Antibody Fv variants against an Impact N-terminal domain-containing protein

Target sequence: MSYQTLKHAITARLEIKKSVFIAYAYPVTSREQAMFHVEQLRKQYADARHHCWAYIIGDPNNTTSAGFDDDGEPNGTAGRPILNVLQHKSIGNVIIIVVRYFGGIKLGAGGLTRAYAGSAQAAVDEMTLSPYIPMVQAQILAEFATEAQCRYIVESLGGSIDDVDYSKQVILTVTLAEANVDRLKERLAMDGRVLESP

Starting Fv, numbered sequentially along each chain: VH: QVQLVQSGAEVKKPGASVKVSCKASGYTSTQYYFHWVRQAPGQGLEWMGETLAPVDFTTYNEKFKGKATMTRDTSTSTAYMELSSLRSEDTAVYYCTIQIVDENNVPYWGQGTLVTVSS VL: DIVMTQTPLSLSVTPGQPASISCRSSQSLLDDDGESILEWYLQKPGQSPKLLIYKASNRFSGVPDRFSGSGSGTGFTLKISRVEAEDVGVYYCFQNLDTPATFGGGTKLEIK

The predicted pose of the binder on its target:
Amino acid sequence: MSYQTLKHAITARLEIKKSVFIAYAYPVTSREQAMFHVEQLRKQYADARHHCWAYIIGDPNNTTSAGFDDDGEPNGTAGRPILNVLQHKSIGNVIIIVVRYFGGIKLGAGGLTRAYAGSAQAAVDEMTLSPYIPMVQAQILAEFATEAQCRYIVESLGGSIDDVDYSKQVILTVTLAEANVDRLKERLAMDGRVLESP
Amino acid sequence: QVQLVQSGAEVKKPGASVKVSCKASGYTSTQYYFHWVRQAPGQGLEWMGETLAPVDFTTYNEKFKGKATMTRDTSTSTAYMELSSLRSEDTAVYYCTIQIVDENNVPYWGQGTLVTVSS
Amino acid sequence: DIVMTQTPLSLSVTPGQPASISCRSSQSLLDDDGESILEWYLQKPGQSPKLLIYKASNRFSGVPDRFSGSGSGTGFTLKISRVEAEDVGVYYCFQNLDTPATFGGGTKLEIK
């Protein structure tokens, strides 16, 4: 399953009812990378009271690899709104951090929710996104006579041959998009067989 | 005892630039706005823009984008407004204000700086 | 942009008589706590503007109690219970709830 990923860090600034919101987005592949950016922004904006954030590692439809924090805002008014924007836009391997400076005009819980969602959306509008296509490795059992056809089918599906083992039969180790595995099995037909993984 | 002291009157020719200063004192908060307000001769008051300390986020009235540049020196609690490519229509009194971000958000006004643009 | 409309444009008052100035905003000036973020200023001839009223009804320090502000949301009134010669000048309402901050057009008060 493909999703969008952030190519490079970005920032967006906006004012909502005199409060200033500074949104940062960083590409990240681990929670440790995400938290590094949070700590850097806490140092840079030490005089701000709120450094709210949400991240997704990997597939945005897999919530076990996501996190958020309201950082002193009322419960559910900051981190969750940011996360919802990332999920609705199908963006993974990203953290958005929103730094807020209070401007003297109080926002209620509904106003804060909209402001943090709006700040995250402003960051998304500045993003350069590229698709991430999940890839898998598979093994194909073939005969010597059918190896060439198996190679052709793999390449025609955008796959690559990583390794070949020649013994009594041929075992091709290949990498291809996960979405193409069922098509690979269908096209191979009787010329080769995808081995089940452990 | 918040006080704002602005730089003195200026006389400029068309095409020149001018930089007005506004030094603020008598407060302890680190979070506040500087505002700039214009009053052309015989006219009303017109908000030009604001800068939020300490983040230095500046928001301009669209009318003054490209004409005015607002900056702040954090070490001296001094705000600056520079007007470029002066024209006779830029003749006005320019006020600064400081608005401390607190419960009441009461603004305090500088004495104004007269900028005269004549050929 | 929030438009601030003042009425009247000018006002001639006999000393000792009351005066009333209205200000209407094109949008509500309420914050989430129900406070109206509206200020009243007096600019005396040759002087900088001086704050009279903040948050629609609170007198600023040193402002005589003959000045009072009222109203909420979109409609506001400044009243002077007994006008004195020193009250001559131009009165402005001002909002700073939303950017751009905006002034009313002003109301000139004169003594008959």
């Amino acid at each position: 399953m493909s999703y969008q990923t952030l190519k490079h860090a970005i920032t967006a600034r906006l004012e909502i009812k005199k409060s200033v919101f500074i949104a940062y987005a960083y590409p990240v592949t681990s929670r440790e990378q995400a938290m590094f950016h949070v700590e850097q922004l806490r140092k840079q904006y030490a005089d701000a009271r709120h450094h709210c954030w949400a991240y997704i590692i990997g597939d945005p439809n897999n919530t076990t690899s996501a996190g958020f924090d309201d950082d002193g805002e009322p419960n559910g008014t900051a981190g969750r709104p940011i996360l919802n924007v990332l999920q609705h836009k199908s963006i993974g391997n990203v953290i958005i951090i929103v730094v807020r400076y209070f401007g003297g005009i109080k926002l209620g819980a509904g106003g804060l929710t909209r402001a943090y969602a709006g700040s995250a959306q402003a960051a998304v509008d500045e993003m350069t996104l590229s698709p991430y296509i999940p890839m898998v490795q598979a093994q194909i059992l073939a005969e010597f006579a059918t190896e060439a056809q198996c190679r052709y089918i793999v390449e025609s599906l955008g796959g690559s041959i990583d390794d070949v083992d020649y013994s009594k039969q041929v075992i091709l180790t290949v990498t291809l998009a996960e979405a193409n595995v069922d098509r690979l099995k269908e096209r191979l037909a009787m010329d080769g067989r995808v081995l089940e993984s452990p | 005892q918040v006080q704002l002291v602005q730089s003195g009157a200026e006389v400029k020719k068309p095409g020149a630039s001018v930089k007005v200063s506004c030094k603020a004192s008598g407060y302890t908060s680190t979070q506040y706005y500087f505002h700039w307000v214009r009053q052309a001769p015989g006219q009303g008051l017109e908000w030009m823009g604001e800068t939020l300390a300490p983040v230095d986020f500046t928001t301009y009235n669209e009318k003054f984008k490209g004409k005015a540049t607002m900056t702040r020196d954090t070490s001296t609690s001094t705000a600056y407004m520079e007007l470029s490519s002066l024209r006779s229509e830029d003749t006005a009194v320019y006020y600064c204000t400081i608005q401390i971000v607190d419960e009441n958000n009461v603004p305090y006004w500088g004495q104004g700086t007269l900028v005269t643009v004549s050929s | 942009d929030i438009v601030m409309t003042q009425t009247p444009l000018s006002l001639s008052v006999t000393p000792g008589q009351p005066a009333s100035i209205s200000c209407r905003s094109s949008q509500s000036l309420l914050d989430d706590d129900g406070e109206s973020i509206l200020e009243w200023y007096l600019q005396k001839p040759g002087q900088s503007p001086k704050l009279l009223i903040y948050k629609a009804s609170n007198r600023f320090s040193g402002v005589p109690d003959r000045f009072s502000g009222s109203g909420s949301g979109t409609g506001f009134t400044l009243k002077i219970s007994r006008v004195e010669a020193e009250d001559v000048g131009v009165y402005y309402c001002f909002q700073n709830l939303d950017t751009p901050a905006t002034f009313g057009g002003g109301t000139k008060l004169e003594i008959k």

All structures here, and all verdicts on whether a swap strengthens, weakens or maintains binding, come from computation rather than measurement.

1. Heavy-chain p.Tyr33Gln, p.Pro54Leu and p.Val55Ile with light-chain p.Asp31Gly are strongly disfavored by the calculation relative to the template (the best design so far, here the starting Fv). In the template, heavy-chain Tyr33 lies against target Lys18 and Gly103, while Pro54 and Val55 meet target Tyr101. Light-chain Asp31 only grazes target Ile105. The variant has no reliable pose, so the cause is unclear.

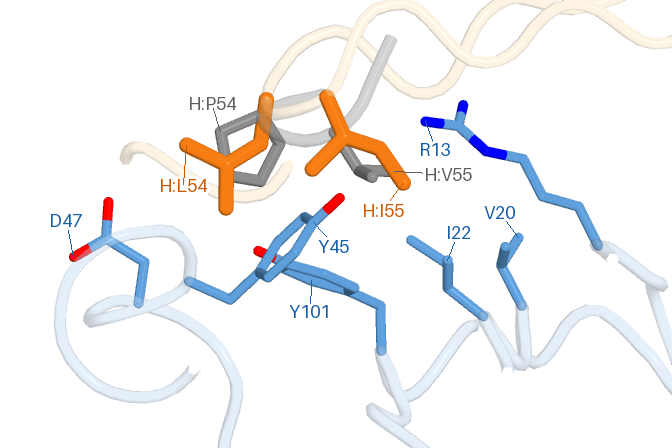
Heavy-chain p.Val55Ile and p.Pro54Leu near target Ile22, Asp47 and Tyr101, with old side chains gray, new ones orange and target residues blue. In every panel, a dashed line is a polar contact in that particular model; the discussion ignores those that don't recur across predictions.

2. Pairing heavy-chain p.Glu50Thr with light-chain p.Ile37Val is predicted to be harmful. Glu50 forms a salt bridge with target Lys18, and Ile37 touches target Ile105. Neither shorter replacement keeps a steady contact. Removing Glu50 also removes a like charge beside target Glu15, but that relief apparently cannot offset the losses.

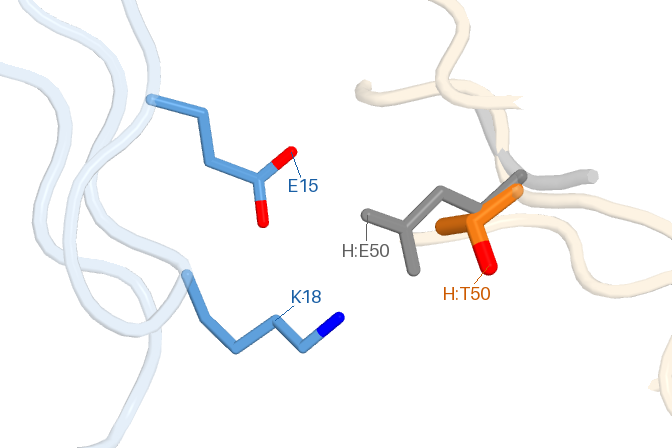
Heavy-chain p.Glu50Thr with target Glu15 and Lys18.

3. The calculation strongly disfavors heavy-chain p.Phe57Asn plus light-chain p.Asp32Ile. The Phe57 ring in CDR-H2 covers target Arg13, Leu14 and Val20, whereas Asn keeps only Val20 and adds a hydrogen bond to Glu15. In CDR-L1, Ile32 leaves target Leu107 and Gly108 for Lys106, and its side chain cannot replace Asp's hydrogen bond to the Gly108 backbone. Either loss could matter.

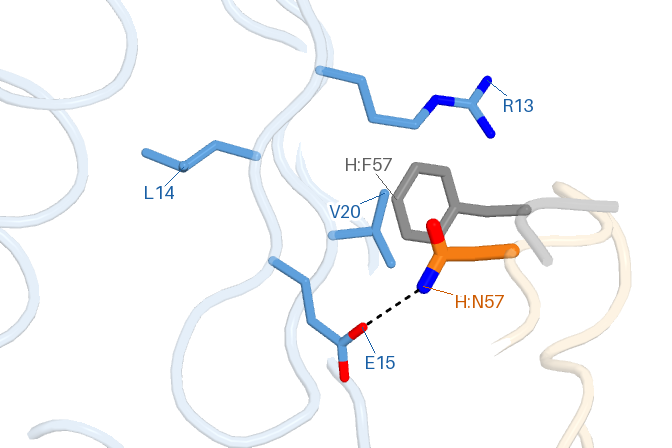
Heavy-chain p.Phe57Asn with target Arg13, Leu14, Glu15 and Val20.

4. Heavy-chain p.Val55Trp and p.Val101Gln together are predicted to be very harmful. The valines rest on target Tyr101 and on Phe102 and Gly103, respectively. No dependable pose emerges, so crowding by Trp, or a polar Gln on a nonpolar surface, is only a guess.

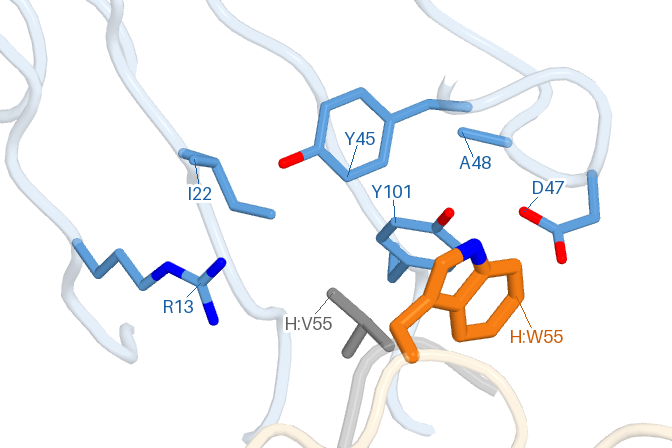
Heavy-chain p.Val55Trp, overlaid on the template's pose, near target Ile22, Tyr45 and Tyr101.

5. Heavy-chain p.Ala53Val with light-chain p.Leu97Ile is favored by the calculation and becomes the template. Position 53 has no steady target contact either way, and Ile97 meets target Ile105 just as Leu did. Elsewhere, heavy-chain Tyr33 gains a hydrogen bond to the target Gly103 backbone, while light-chain Asp98 loses its salt bridge to target Lys17. The contacts offer no clear explanation; the β-branched side chains may subtly reshape their loops.

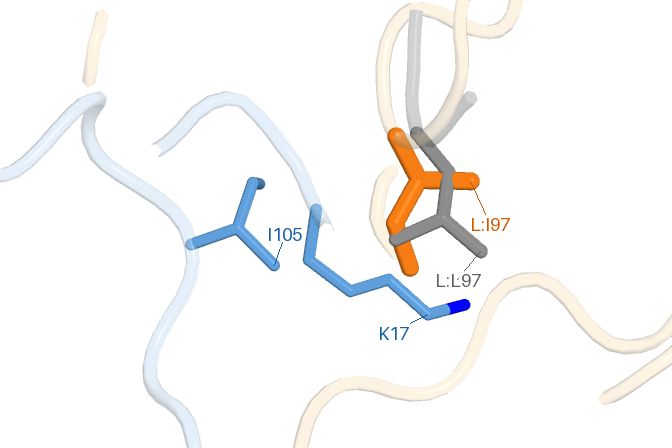
Light-chain p.Leu97Ile with target Lys17 and Ile105.

6. Combining heavy-chain p.Glu50Tyr, p.Pro54Ser and p.Val101Arg with light-chain p.Thr99Ala is strongly disfavored. Tyr50 and Ser54 hydrogen-bond to target Glu15 and Asp47, respectively, but the salt bridge to Lys18 goes, as does Thr99's bond to Glu15. Arg101 leaves target Phe102 and Gly103 and sits against Arg49, a probable repulsion. The pose shifts, breaking hydrogen bonds to the target backbone at Gly103 and Gly104.

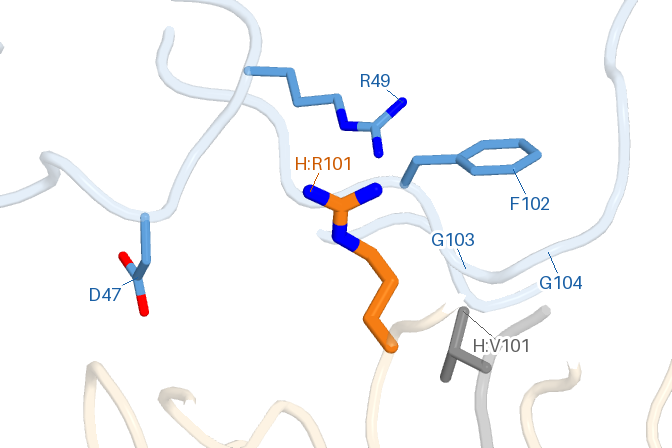
Heavy-chain p.Val101Arg near target Arg49, Phe102 and Gly103.

7. Heavy-chain p.Tyr33Lys and light-chain p.Asp32Thr are predicted to be helpful, and both enter the template. Lys33 keeps Tyr's contact and backbone hydrogen bond with target Gly103 but releases Lys18. Thr32 stays on target Leu107 and Gly108 without Asp's hydrogen bonds. The gain may be indirect: heavy-chain Leu52, Val55 and Phe57 now also reach target Tyr101, Val20 and Leu14, respectively, and heavy-chain Glu50 no longer sits close to target Glu15.

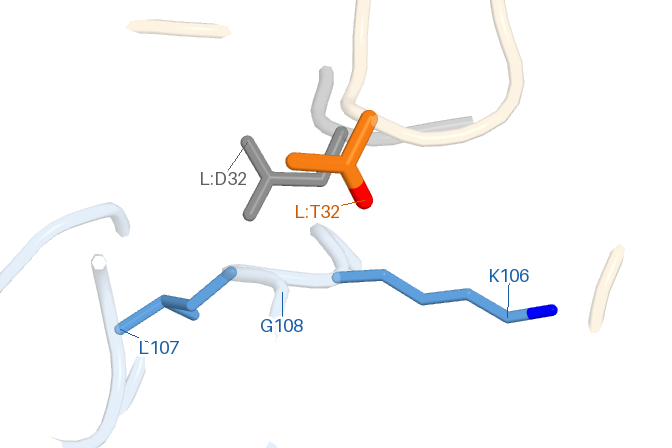
Light-chain p.Asp32Thr with target Lys106, Leu107 and Gly108.

8. Heavy-chain p.Val55Lys plus light-chain p.Asn96Phe is predicted to do considerable harm. Lys55 gains a salt bridge to target Asp47 and a hydrogen bond to the Gln44 backbone, but abandons Val20 and Ile22. Neighboring heavy-chain Leu52 loses its hold on target Val20 and Tyr101. Phe96 trades a hydrogen bond to target Lys18 for contact with Ile105. The new interactions seem a poor exchange for the old.

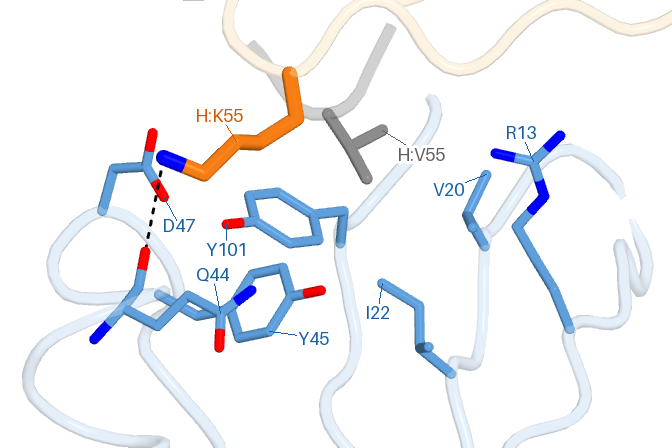
Heavy-chain p.Val55Lys near target Val20, Ile22, Gln44, Asp47 and Tyr101.

9. The calculation disfavors heavy-chain p.Lys33His with p.Asn105Thr. His33 still touches target Gly103 but lacks Lys's hydrogen bond to its backbone. Thr105 in CDR-H3 loses Asn's contact and hydrogen bond with target Gly104. Glycines leave their backbone accessible to polar partners, so giving up both bonds plausibly explains the decline.

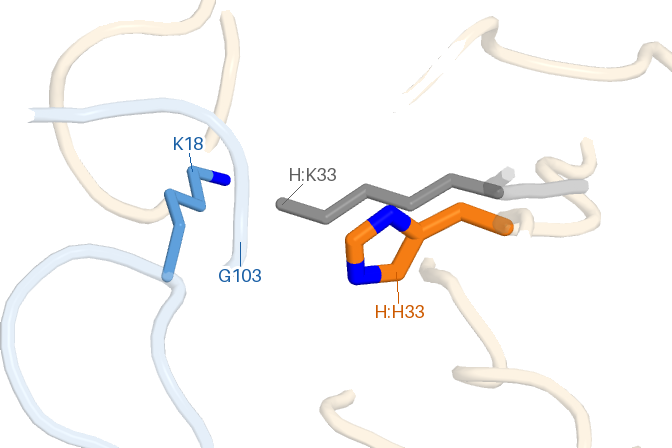
Heavy-chain p.Lys33His with target Lys18 and Gly103.

10. Light-chain p.Asn96Arg and p.Asp98Gly, both in CDR-L3, are predicted to be harmful. Asn96 hydrogen-bonds to target Lys18, which Arg only brushes. Gly98 gains a backbone hydrogen bond to that lysine, where Asp hardly made contact. Adding a positive charge and removing a negative one probably makes the loop less hospitable to Lys18.

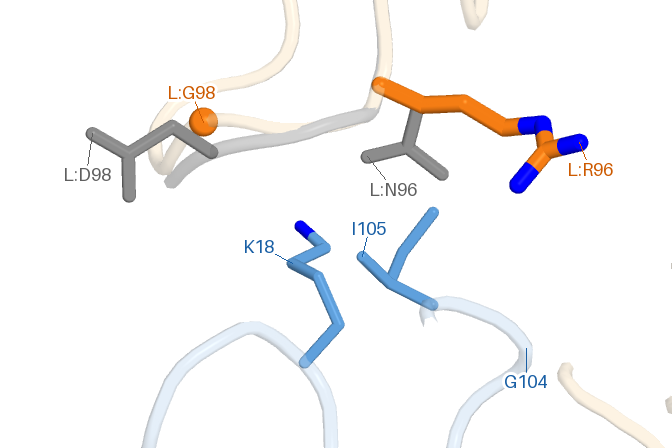
Light-chain p.Asn96Arg and p.Asp98Gly near target Lys18 and Ile105.

11. Heavy-chain p.Glu50Leu, p.Pro54Ala and p.Val55Tyr with light-chain p.Asp33Glu are heavily disfavored. Leu cannot reproduce Glu50's salt bridge to target Lys18, and Tyr brings a large ring where Val55 fits among target Val20, Ile22 and Tyr101. The other swaps alter partners of target Asp47, Tyr101 and Lys106. Without a trustworthy pose, the blame cannot be divided.

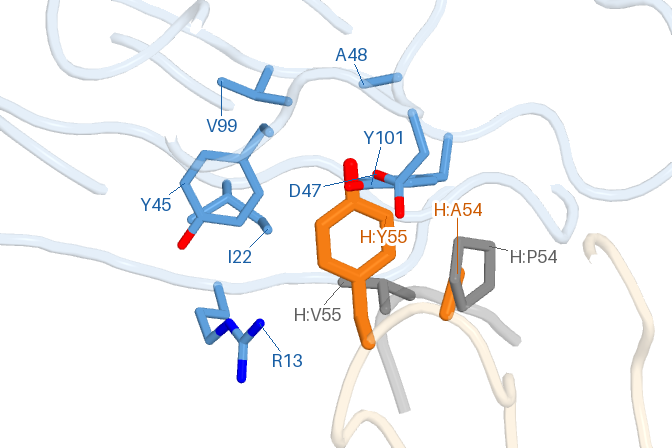
Heavy-chain p.Val55Tyr and p.Pro54Ala, overlaid on the template's pose, near target Ile22, Asp47 and Tyr101.

12. For heavy-chain p.Lys33Asn plus p.Val55Glu, the predicted harm is large. Asn may be too short to reach target Gly103 as Lys does, and Glu would bring a charge to the greasy patch around target Val20 and Ile22. Both ideas are tentative, since the pose is uncertain.

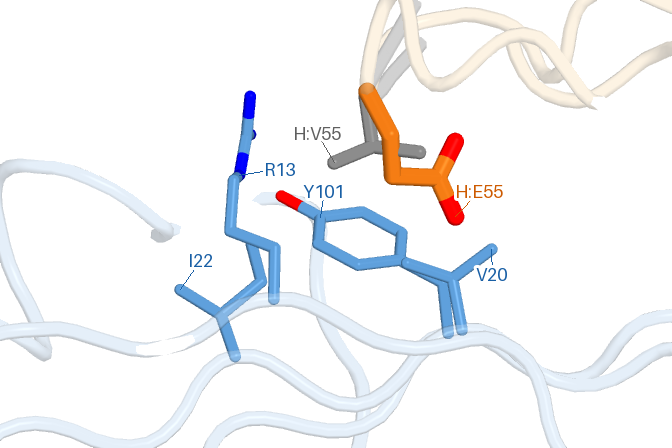
Heavy-chain p.Val55Glu, overlaid on the template's pose, near target Val20, Ile22 and Tyr101.

13. Heavy-chain p.Val55Leu with light-chain p.Ile97Val is disfavored by the calculation. Leu55 keeps Val's target partners and adds Tyr45, while Val97 still touches target Ile105. These contacts do not account for the result, though heavy-chain Glu50 is again close to the like charge of target Glu15.

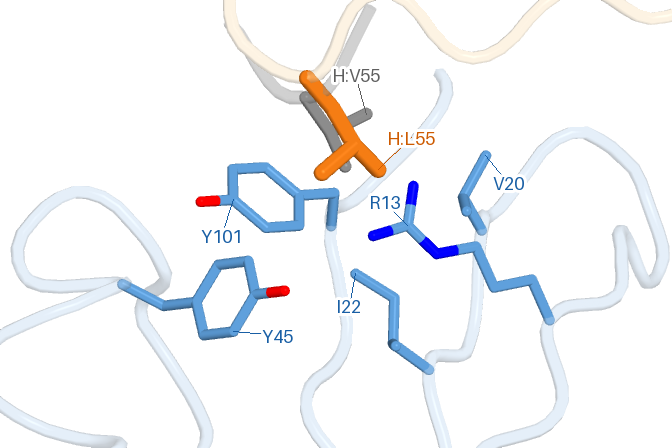
Heavy-chain p.Val55Leu with target Val20, Ile22, Tyr45 and Tyr101.

14. Heavy-chain p.Leu52Ile with light-chain p.Thr32Phe, p.Asp33Glu and p.Thr99Asp is predicted to be very harmful. Ile52 keeps target Val20 but loses Tyr101. Phe32 stays on target Leu107 and Gly108, and Glu33 preserves the salt bridge to Lys106. Thr99 hydrogen-bonds to both target Glu15 and Lys18; Asp pairs with the lysine but faces the glutamate. A neutral hydroxyl probably suits that mixed-charge spot better.

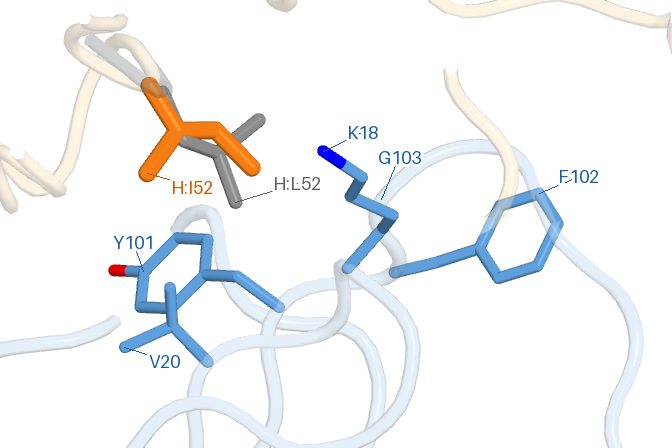
Heavy-chain p.Leu52Ile near target Val20 and Tyr101.

15. The calculation disfavors heavy-chain p.Leu52Phe, p.Val55Ile and p.Phe57Leu with light-chain p.Ile97Asp. Phe52 and Ile55 both lose target Val20, although Ile55 adds Tyr45, and Leu57 gives up Leu14 and Glu15. Asp97 leaves target Ile105 for a salt bridge with Lys17. Heavy-chain Lys33 also detaches from target Gly103. CDR-H2 stays hydrophobic yet covers less of the target strands, suggesting that shape matters too.

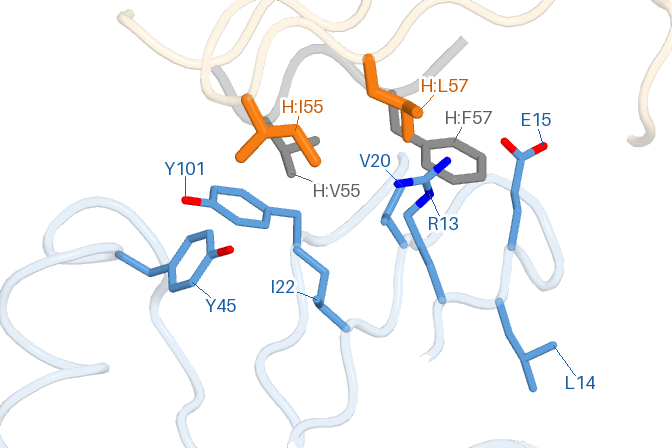
Heavy-chain p.Val55Ile and p.Phe57Leu near target Leu14, Glu15, Val20 and Tyr45.

16. Heavy-chain p.Gln31Leu, p.Phe34Leu, p.Pro54Ala and p.Asn105Ser are predicted to be helpful and are kept. Leu31 exchanges a hydrogen bond to the target Asp47 backbone for packing against Asp47 and Tyr101, while Ala54 retains Tyr101 and releases Asp47. Position 34 has no steady target contact before or after. Ser105 lets go of target Gly104, which heavy-chain Asn104 engages in this model, and heavy-chain Lys33 gains a hydrogen bond to the target Lys18 backbone. Better coverage of Tyr101 may contribute, but no swap is isolated.

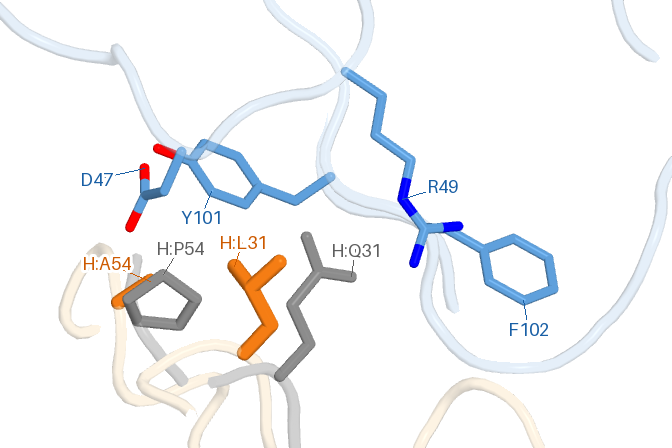
Heavy-chain p.Gln31Leu and p.Pro54Ala near target Asp47 and Tyr101.

Variant 16, which also carries the swaps from variants 5 and 7, is the overall best. It is strongly favored over the starting Fv, and its interface is modelled with confidence.

Final sequence: VH: QVQLVQSGAEVKKPGASVKVSCKASGYTSTLYKLHWVRQAPGQGLEWMGETLVAVDFTTYNEKFKGKATMTRDTSTSTAYMELSSLRSEDTAVYYCTIQIVDENSVPYWGQGTLVTVSS VL: DIVMTQTPLSLSVTPGQPASISCRSSQSLLDTDGESILEWYLQKPGQSPKLLIYKASNRFSGVPDRFSGSGSGTGFTLKISRVEAEDVGVYYCFQNIDTPATFGGGTKLEIK

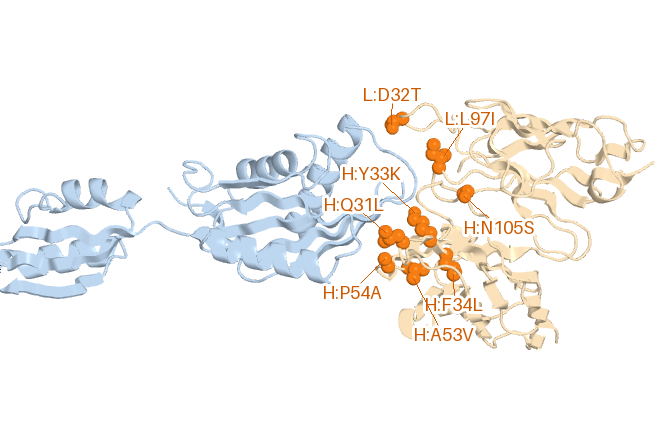
The final complex, with the target pale blue, the binder pale orange and side chains that differ from the start as orange spheres.

What does this target want? Every variant combines swaps, so these preferences are inferences. Over target Arg13, Leu14, Val20, Ile22 and Tyr101, the predictions favor a closely fitted nonpolar surface: heavy-chain Leu31, Leu52, a small residue at 54, Val55 and aromatic Phe57. Every variant replacing Val55 is disfavored, whether the newcomer is charged, aromatic or only slightly larger.

Around target Lys18, the predictions favor acidic heavy-chain Glu50 with neutral, polar light-chain Asn96 and Thr99. The target loop from Gly103 to Gly108 appears to need backbone hydrogen bonds, supplied by heavy-chain Lys33, Gln99 and Asn104 and light-chain Thr32. Light-chain Ile37 and Ile97 cover target Ile105, while light-chain Asp33 and heavy-chain Asp102 pair with target Lys106 and Arg49, respectively.

The predictions argue against positive charge beside target Lys18 or Arg49, further negative charge beside Glu15, large hydrophobic residues at light-chain 32, and trading established nonpolar contacts for a new salt bridge.